Mutating an antibody against a WXG100 protein

The starting design was an antibody Fv, one heavy and one light variable domain, with no settled position on its target, a WXG100 family type VII secretion target from Thermocrispum. Structures and binding effects here were all computed rather than measured, and they may be mistaken.

The target: MDAIRYAYEDIDQVVAYLKQVAQDIMDEANRLRSSVESSMSDWTGDTADMYYKLSDDLVADLQNNKEWLNQAATILKERADAMYEQDHAGARNMPGA

The starting design: VH: EVQLVESGGGLVQPGGSLRLSCAASGYTFSRYNIHWVRQAPGKGLEWIGGILTGSGTTIFSPKFKGRFTISADTSKNTAYLQMNSLRAEDTAVYYCARLSNNDSLDYWGQGTLVTVSS VL: DIQMTQSPSSLSASVGDRVTITCRASSSEELLDVHWYQQKPGKAPKLLIYSTSSLQSGVPSRFSGSRSGTDFTLTISSLQPEDFATYYCQQSYLYRTFGQGTKVEIK

H: and L: mark heavy and light chain residues, numbered sequentially along each chain; unprefixed residues are the target's. Each variant was built on the incumbent, the best design so far, and compared with it.

1. We began with leucine in place of H:Asp103, in CDR-H3, which had no reliable contacts yet. The predicted verdict was detrimental. The variant had no dependable pose either, so contacts could not say why.

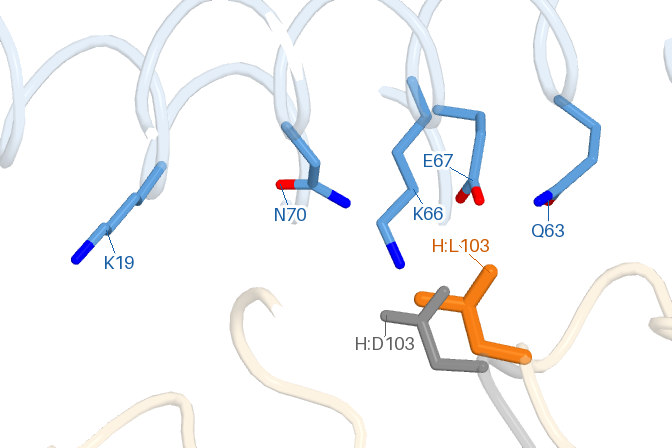
Leucine in place of H:Asp103 near Lys66 and Glu67, with the old side chain gray, the new one orange and target residues blue. Only one of the repeated predictions is pictured each time, with dashes for its possible hydrogen bonds; only those that persist from model to model count as bonds in the text.

2. Next came isoleucine in place of L:Leu94, in CDR-L3, likewise without known partners. It seemed to leave predicted affinity lower. The antibody's placement remained uncertain and the cause unclear.

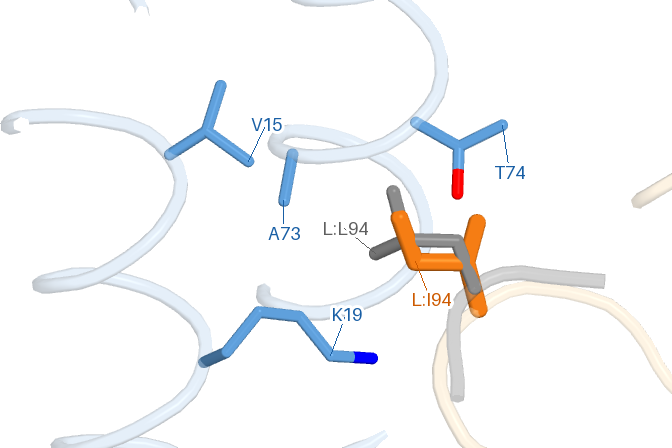
Isoleucine in place of L:Leu94, with Val15, Lys19, Ala73 and Thr74.

3. Then came histidine in place of H:Gly50, in CDR-H2 of the still unplaced antibody. I called this a predicted winner for binding, and it became the incumbent. A pose emerged, with the histidine just grazing Gln71. So light a touch explained little, though adding a side chain may have steadied the loop.

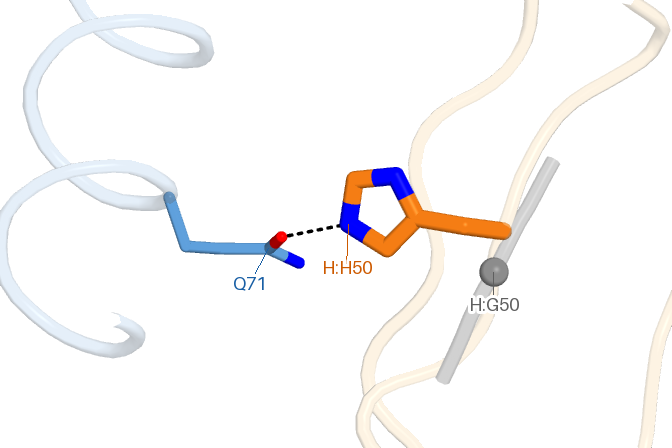
Histidine in place of H:Gly50, with Gln71.

4. This variant had lysine in place of H:Thr58, which brushed Gln71, and glutamine in place of L:Tyr93, which lay against Lys19 and made a backbone hydrogen bond to it. Interaction with the target was predicted to be disfavoured. The pose became uncertain again. Losing the ring against Lys19 was a plausible cause, but the two mutations were never separated.

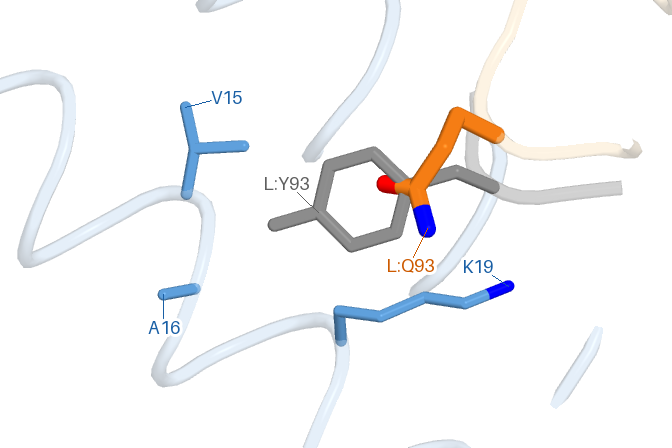
Glutamine in place of L:Tyr93, laid onto the earlier design's pose, with Val15, Ala16 and Lys19.

5. Histidine went in place of H:Tyr32, a CDR-H1 residue with no lasting target contact. The short version: likely better binding, and a new incumbent. The histidine found no steady partner either, but H:Asn102 gained a hydrogen bond to Asn30, while H:Arg31 lost a salt bridge with Asp61. The benefit was presumably indirect, perhaps from the smaller ring letting the loops resettle.

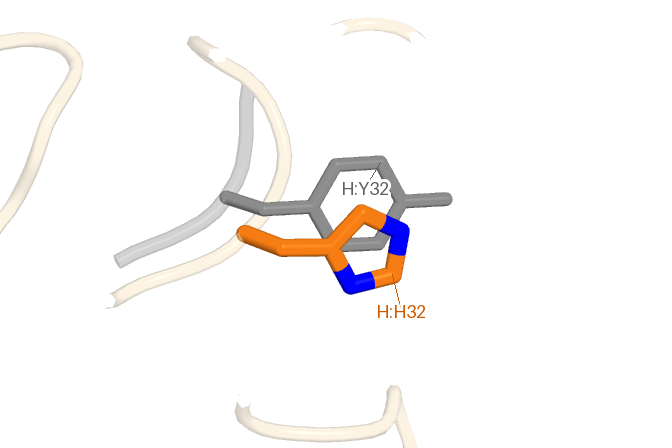
Histidine in place of H:Tyr32, with no target residue near enough to draw.

6. Next door, histidine went in place of H:Arg31, which formed a salt bridge with Asp57 and rested on Ala60. The computed verdict was inconsequential, and the incumbent stayed. Histidine kept the Ala60 contact without the bridge, and H:Ser55 came to rest on Trp68. The bridge may have been worth little, as is common where water competes for the charges.

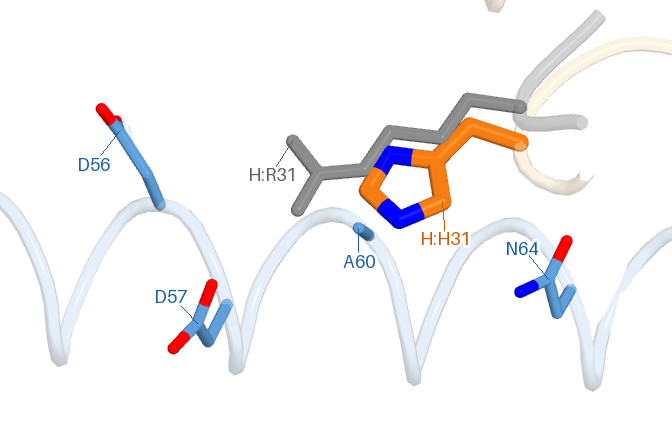
Histidine in place of H:Arg31, with Asp57 and Ala60.

7. In CDR-H3 we had leucine in place of H:Asn101, which leaned on Gln63. It appeared to lower predicted affinity. Leucine kept that contact and added a backbone hydrogen bond to Lys66, but the links from H:Arg31 to Asp57, H:Asn102 to Asn30 and L:Tyr95 to Glu78 all disappeared. In this background, the local gain seemed to cost too much elsewhere.

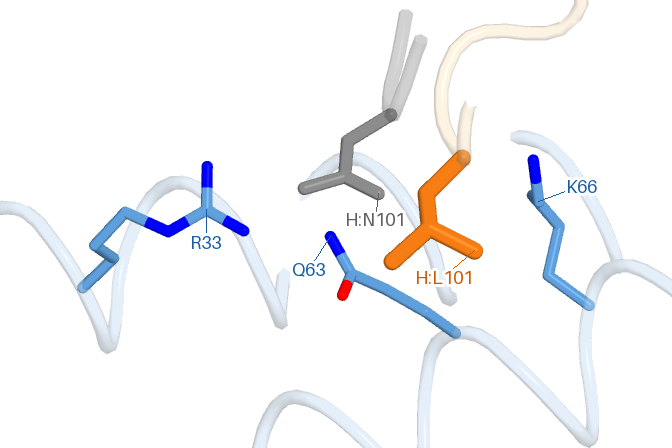
Leucine in place of H:Asn101, with Arg33, Gln63 and Lys66.

8. Tyrosine went in place of H:Asn33, which hydrogen-bonded to Glu67. I called this a heavy loser for predicted binding. No reliable pose survived, which suggested that a large ring did not fit where the short side chain had met the target's helix.

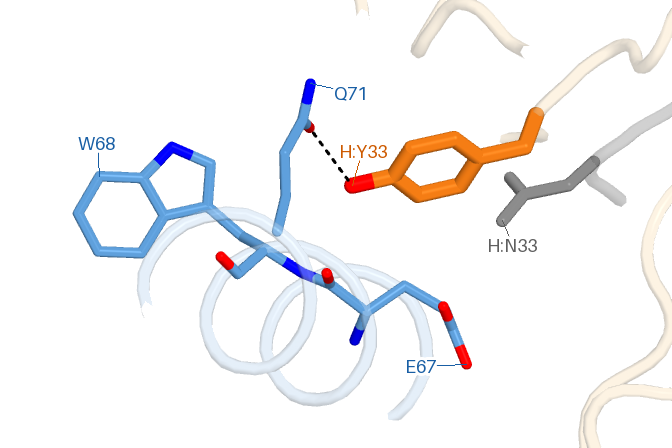
Tyrosine in place of H:Asn33, with Glu67, Trp68 and Gln71.

9. This variant paired asparagine in place of H:Leu52 with tyrosine in place of L:Leu94. The first leucine sat against Trp68 and Gln71; the second touched Val15, Lys19, Ala73 and Lys77, with a backbone hydrogen bond to Thr74. Interaction was predicted to be strongly disfavoured. The model could no longer place the antibody. Two nonpolar contacts had been altered at once, one made polar and one bulkier, and either could have been responsible.

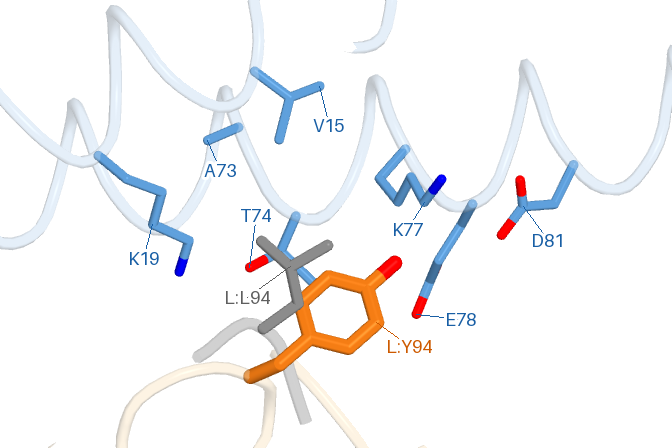
Tyrosine in place of L:Leu94, with Val15, Lys19, Ala73, Thr74 and Lys77.

10. Three mutations came together: histidine in place of H:Arg31, aspartate in place of H:Asn33 and leucine in place of H:Asn101. The old residues touched Asp57 and Ala60, Glu67, and Gln63, respectively. In short, binding was likely better, and all three entered the incumbent. H:Leu101 now lay across Ala29, Asn30 and Gln63, with a backbone hydrogen bond to Lys66. H:His31 rested on Ala60 and made a backbone hydrogen bond to Gln63. H:Leu52 reached Glu67 and H:Ser55 reached Trp68, though H:His50 lost a hydrogen bond to Gln71. Oddly, H:Asp33 sat near the like charge of Glu67. Alone, the histidine had been neutral and the leucine unfavourable, so the broader packing probably depended on the combination, and no single mutation could claim the gain.

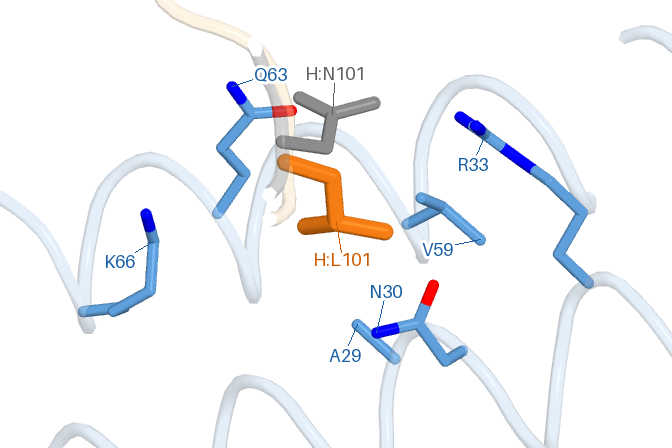
Leucine in place of H:Asn101, with Ala29, Asn30, Gln63 and Lys66.

11. Next were tyrosine in place of H:Ser55, which touched Trp68, and aspartate in place of H:Ser100, which only skimmed Gln63 and Lys66. The predicted verdict was beneficial, and both were carried forward. Tyrosine lay against Trp68 and hydrogen-bonded to Asn65, while aspartate remained marginal. Backbone hydrogen bonds appeared from H:Ser30 to Asn64, H:Thr57 to Gln71 and H:Leu99 to Gln63. A ring with a polar tip seemed well suited to that spot, although its effect was not isolated.

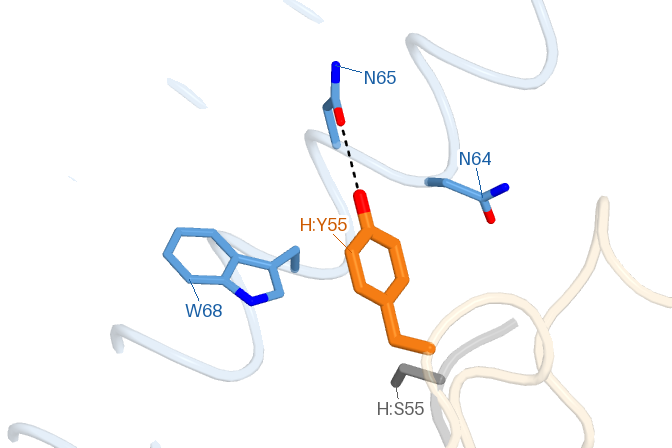
Tyrosine in place of H:Ser55, with Asn64, Asn65 and Trp68.

12. Isoleucine went in place of H:Asp103, which now formed a salt bridge with Lys66 while lying near Glu67. It seemed to leave predicted affinity far lower. Isoleucine touched Met26, but H:Leu101 lost its own contact there, and H:His32 and H:Leu99 lost their hydrogen bonds to Gln63. Leucine had also fared poorly here, so the aspartate's charge probably helped position the loop.

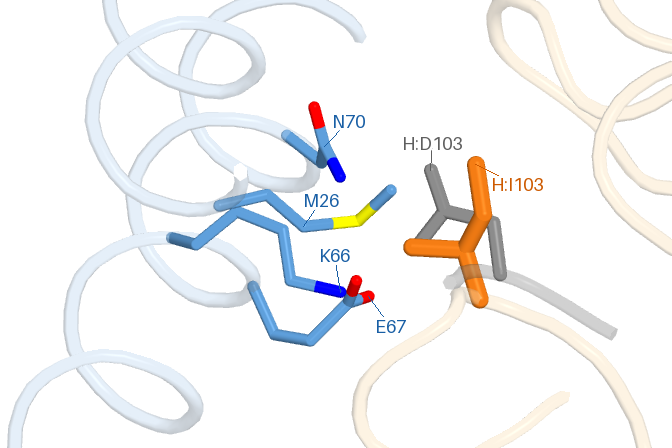
Isoleucine in place of H:Asp103, with Met26, Lys66 and Glu67.

13. Valine went in place of L:Leu94, which nestled among Val15, Lys19, Ala73, Thr74 and Lys77. I called it a predicted loser for binding. Valine kept Thr74, including the backbone hydrogen bond, and Lys77, but missed the rest. H:Leu52 also left Trp68, H:Thr57 lost its backbone bond to Gln71, and L:Arg96 lost its salt bridge with Glu67. Given the isoleucine result, leucine's shape seemed to matter as well as its reach.

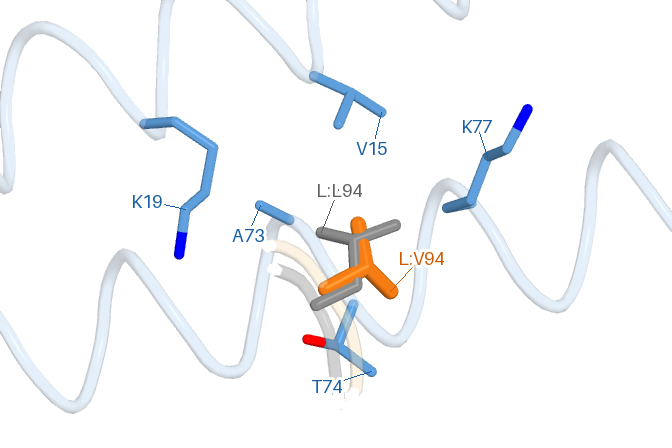
Valine in place of L:Leu94, with Val15, Lys19, Ala73, Thr74 and Lys77.

14. This variant had asparagine in place of H:His31, tryptophan in place of H:Asp100 and aspartate in place of L:Tyr95. The histidine rested on Ala60, the old aspartate grazed Gln63 and Lys66, and the tyrosine lay against Thr74 and Glu78, hydrogen-bonding to the latter. Interaction was computed to be strongly disfavoured. Asparagine kept Ala60 and tryptophan found Arg33, but L:Asp95 held nothing steadily. H:Asn102 lost its bond to Asn30, and L:Leu94 its packing on Thr74. Putting an acid near Glu78 was my main suspect, though only one of three.

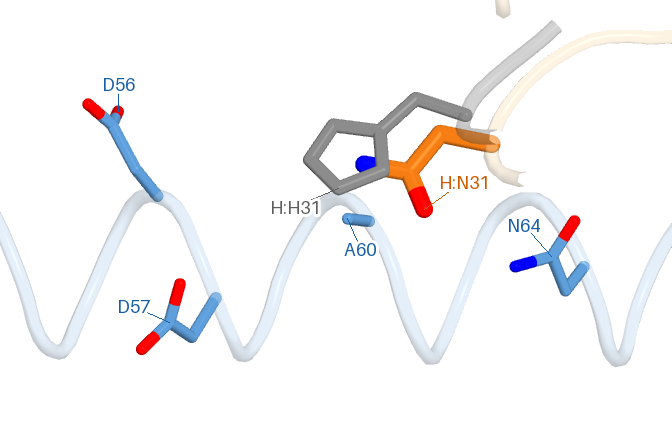
Asparagine in place of H:His31, with Asp57 and Ala60.

15. Here we had arginine in place of H:His31, asparagine in place of L:Leu31 and tyrosine in place of L:Leu94. The old residues contacted Ala60, Lys19 and Gln20, and the patch around Val15 and Thr74, respectively. The short version: likely much worse binding. Arginine bridged to both Asp57 and Asp61, but asparagine scarcely reached Gln20 and tyrosine missed Ala73. The bonds from H:His32 to Gln63 and L:Arg96 to Glu67 vanished. Added salt bridges apparently could not make up for a poorer fit elsewhere.

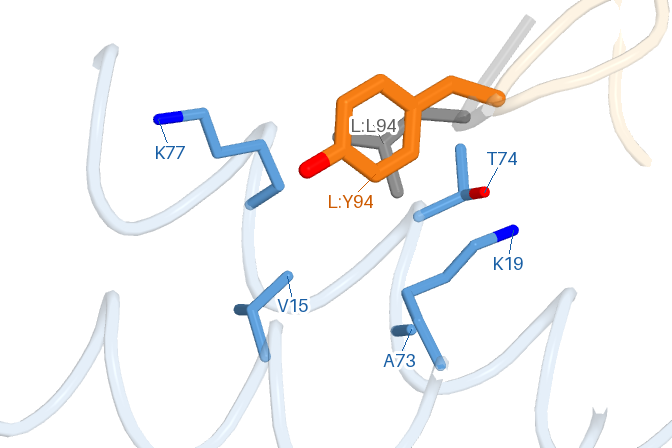
Tyrosine in place of L:Leu94, with Val15, Lys19, Ala73, Thr74 and Lys77.

16. Then came isoleucine in place of H:Thr57, tyrosine in place of L:Leu31 and lysine in place of L:Arg96. Threonine hydrogen-bonded to Gln71 through backbone and side chain, leucine covered Lys19 and Gln20, and arginine paired with Glu67. The predicted verdict was detrimental. Isoleucine touched Trp68 and Gln71 without those bonds, tyrosine added Gln23, and lysine found no lasting partner. H:His32 lost its bond to Gln63, and H:Leu52 left Trp68. The missing polar links probably outweighed the added packing.

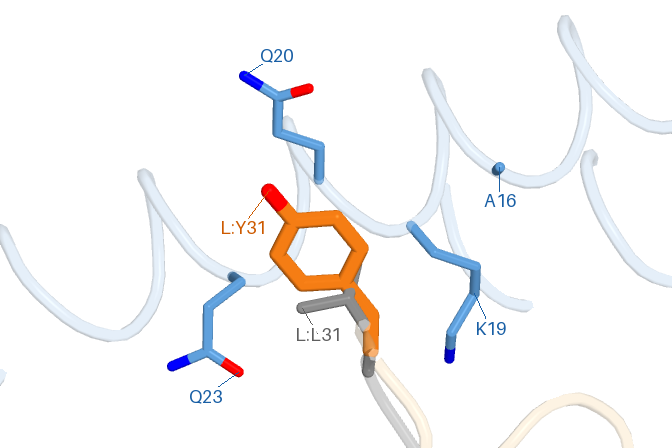
Tyrosine in place of L:Leu31, with Lys19, Gln20 and Gln23.

17. Phenylalanine went in place of L:Leu31, the CDR-L1 residue lying on Lys19 and Gln20. It seemed to leave predicted affinity about where it was, and the incumbent stayed. The ring kept both contacts and added Gln23. The site apparently had room for an aromatic residue without rewarding it, which hinted that the previous variant's trouble lay in its other mutations.

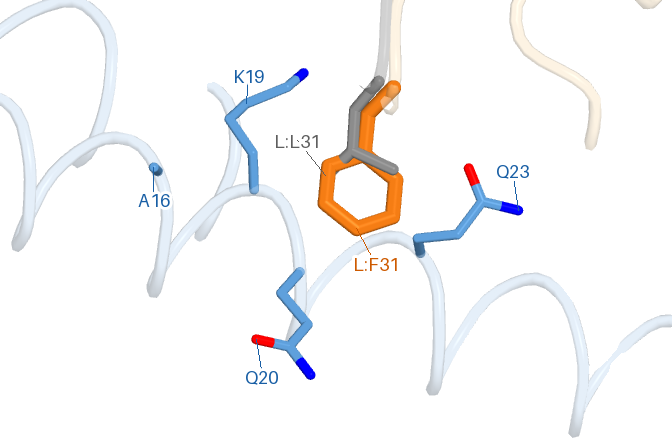
Phenylalanine in place of L:Leu31, with Lys19, Gln20 and Gln23.

18. This variant combined arginine in place of H:His31, which rested on Ala60, with asparagine in place of L:Leu31, which covered Lys19 and Gln20. I called the pair a predicted loser for binding. Arginine bridged to Asp57 and asparagine hydrogen-bonded to Gln20, but the contact with Lys19 went, as did the backbone bond from H:Ser30 to Asn64. Those losses may explain it, though neither mutation was isolated here. Variant 15 differed only by tyrosine in place of L:Leu94 and fell further, pointing to a cost for that tyrosine too.

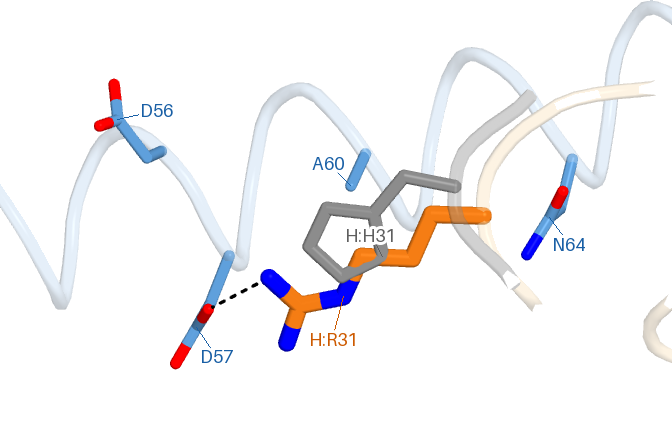
Arginine in place of H:His31, with Asp57, Ala60 and Asn64.

The best design overall was variant 11, which had a confidently modelled interface and was predicted to bind far better than the start. Its new residues were H:His31, H:His32, H:Asp33, H:His50, H:Tyr55, H:Asp100 and H:Leu101.

Its sequence: VH: EVQLVESGGGLVQPGGSLRLSCAASGYTFSHHDIHWVRQAPGKGLEWIGHILTGYGTTIFSPKFKGRFTISADTSKNTAYLQMNSLRAEDTAVYYCARLDLNDSLDYWGQGTLVTVSS VL: DIQMTQSPSSLSASVGDRVTITCRASSSEELLDVHWYQQKPGKAPKLLIYSTSSLQSGVPSRFSGSRSGTDFTLTISSLQPEDFATYYCQQSYLYRTFGQGTKVEIK

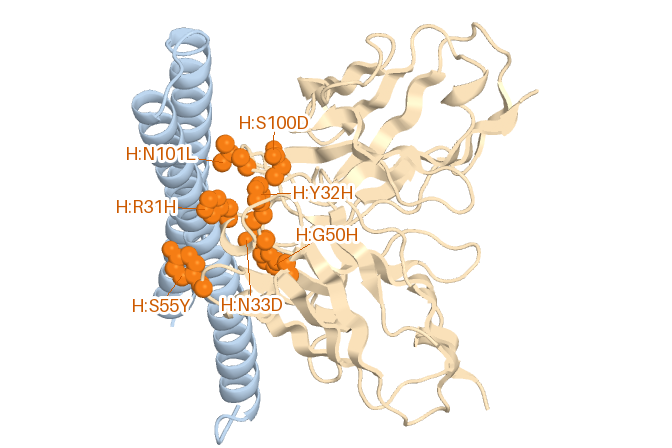
The whole final complex, with the target pale blue, the binder pale orange and the side chains that differ from the start as orange spheres.

So what did this helical target want? The predictions favoured leucine at L:94, between Val15 and Thr74, and a sizeable nonpolar side chain at L:31, over Lys19 and Gln20. The best design also had leucine at H:52 against Trp68 and, given its companion mutations, at H:101 across Met26, Ala29 and Asn30. Tyrosines at H:55, L:93 and L:95 supplied packing and hydrogen bonds to Asn65, Lys19 and Glu78, though these were tested only in combination.

Among polar contacts, the predictions favoured keeping H:Asp103 against Lys66 and, less certainly, L:Arg96 against Glu67 and H:Thr57 against Gln71. Histidine was preferred to the original residue at both H:32 and H:50. The predictions argued against a bulky ring at H:33, an aliphatic residue at H:103, and reshaping L:Leu94, and they showed no clear reward for salt bridges from H:31. New contacts tended to help only when the rest of the interface stayed seated.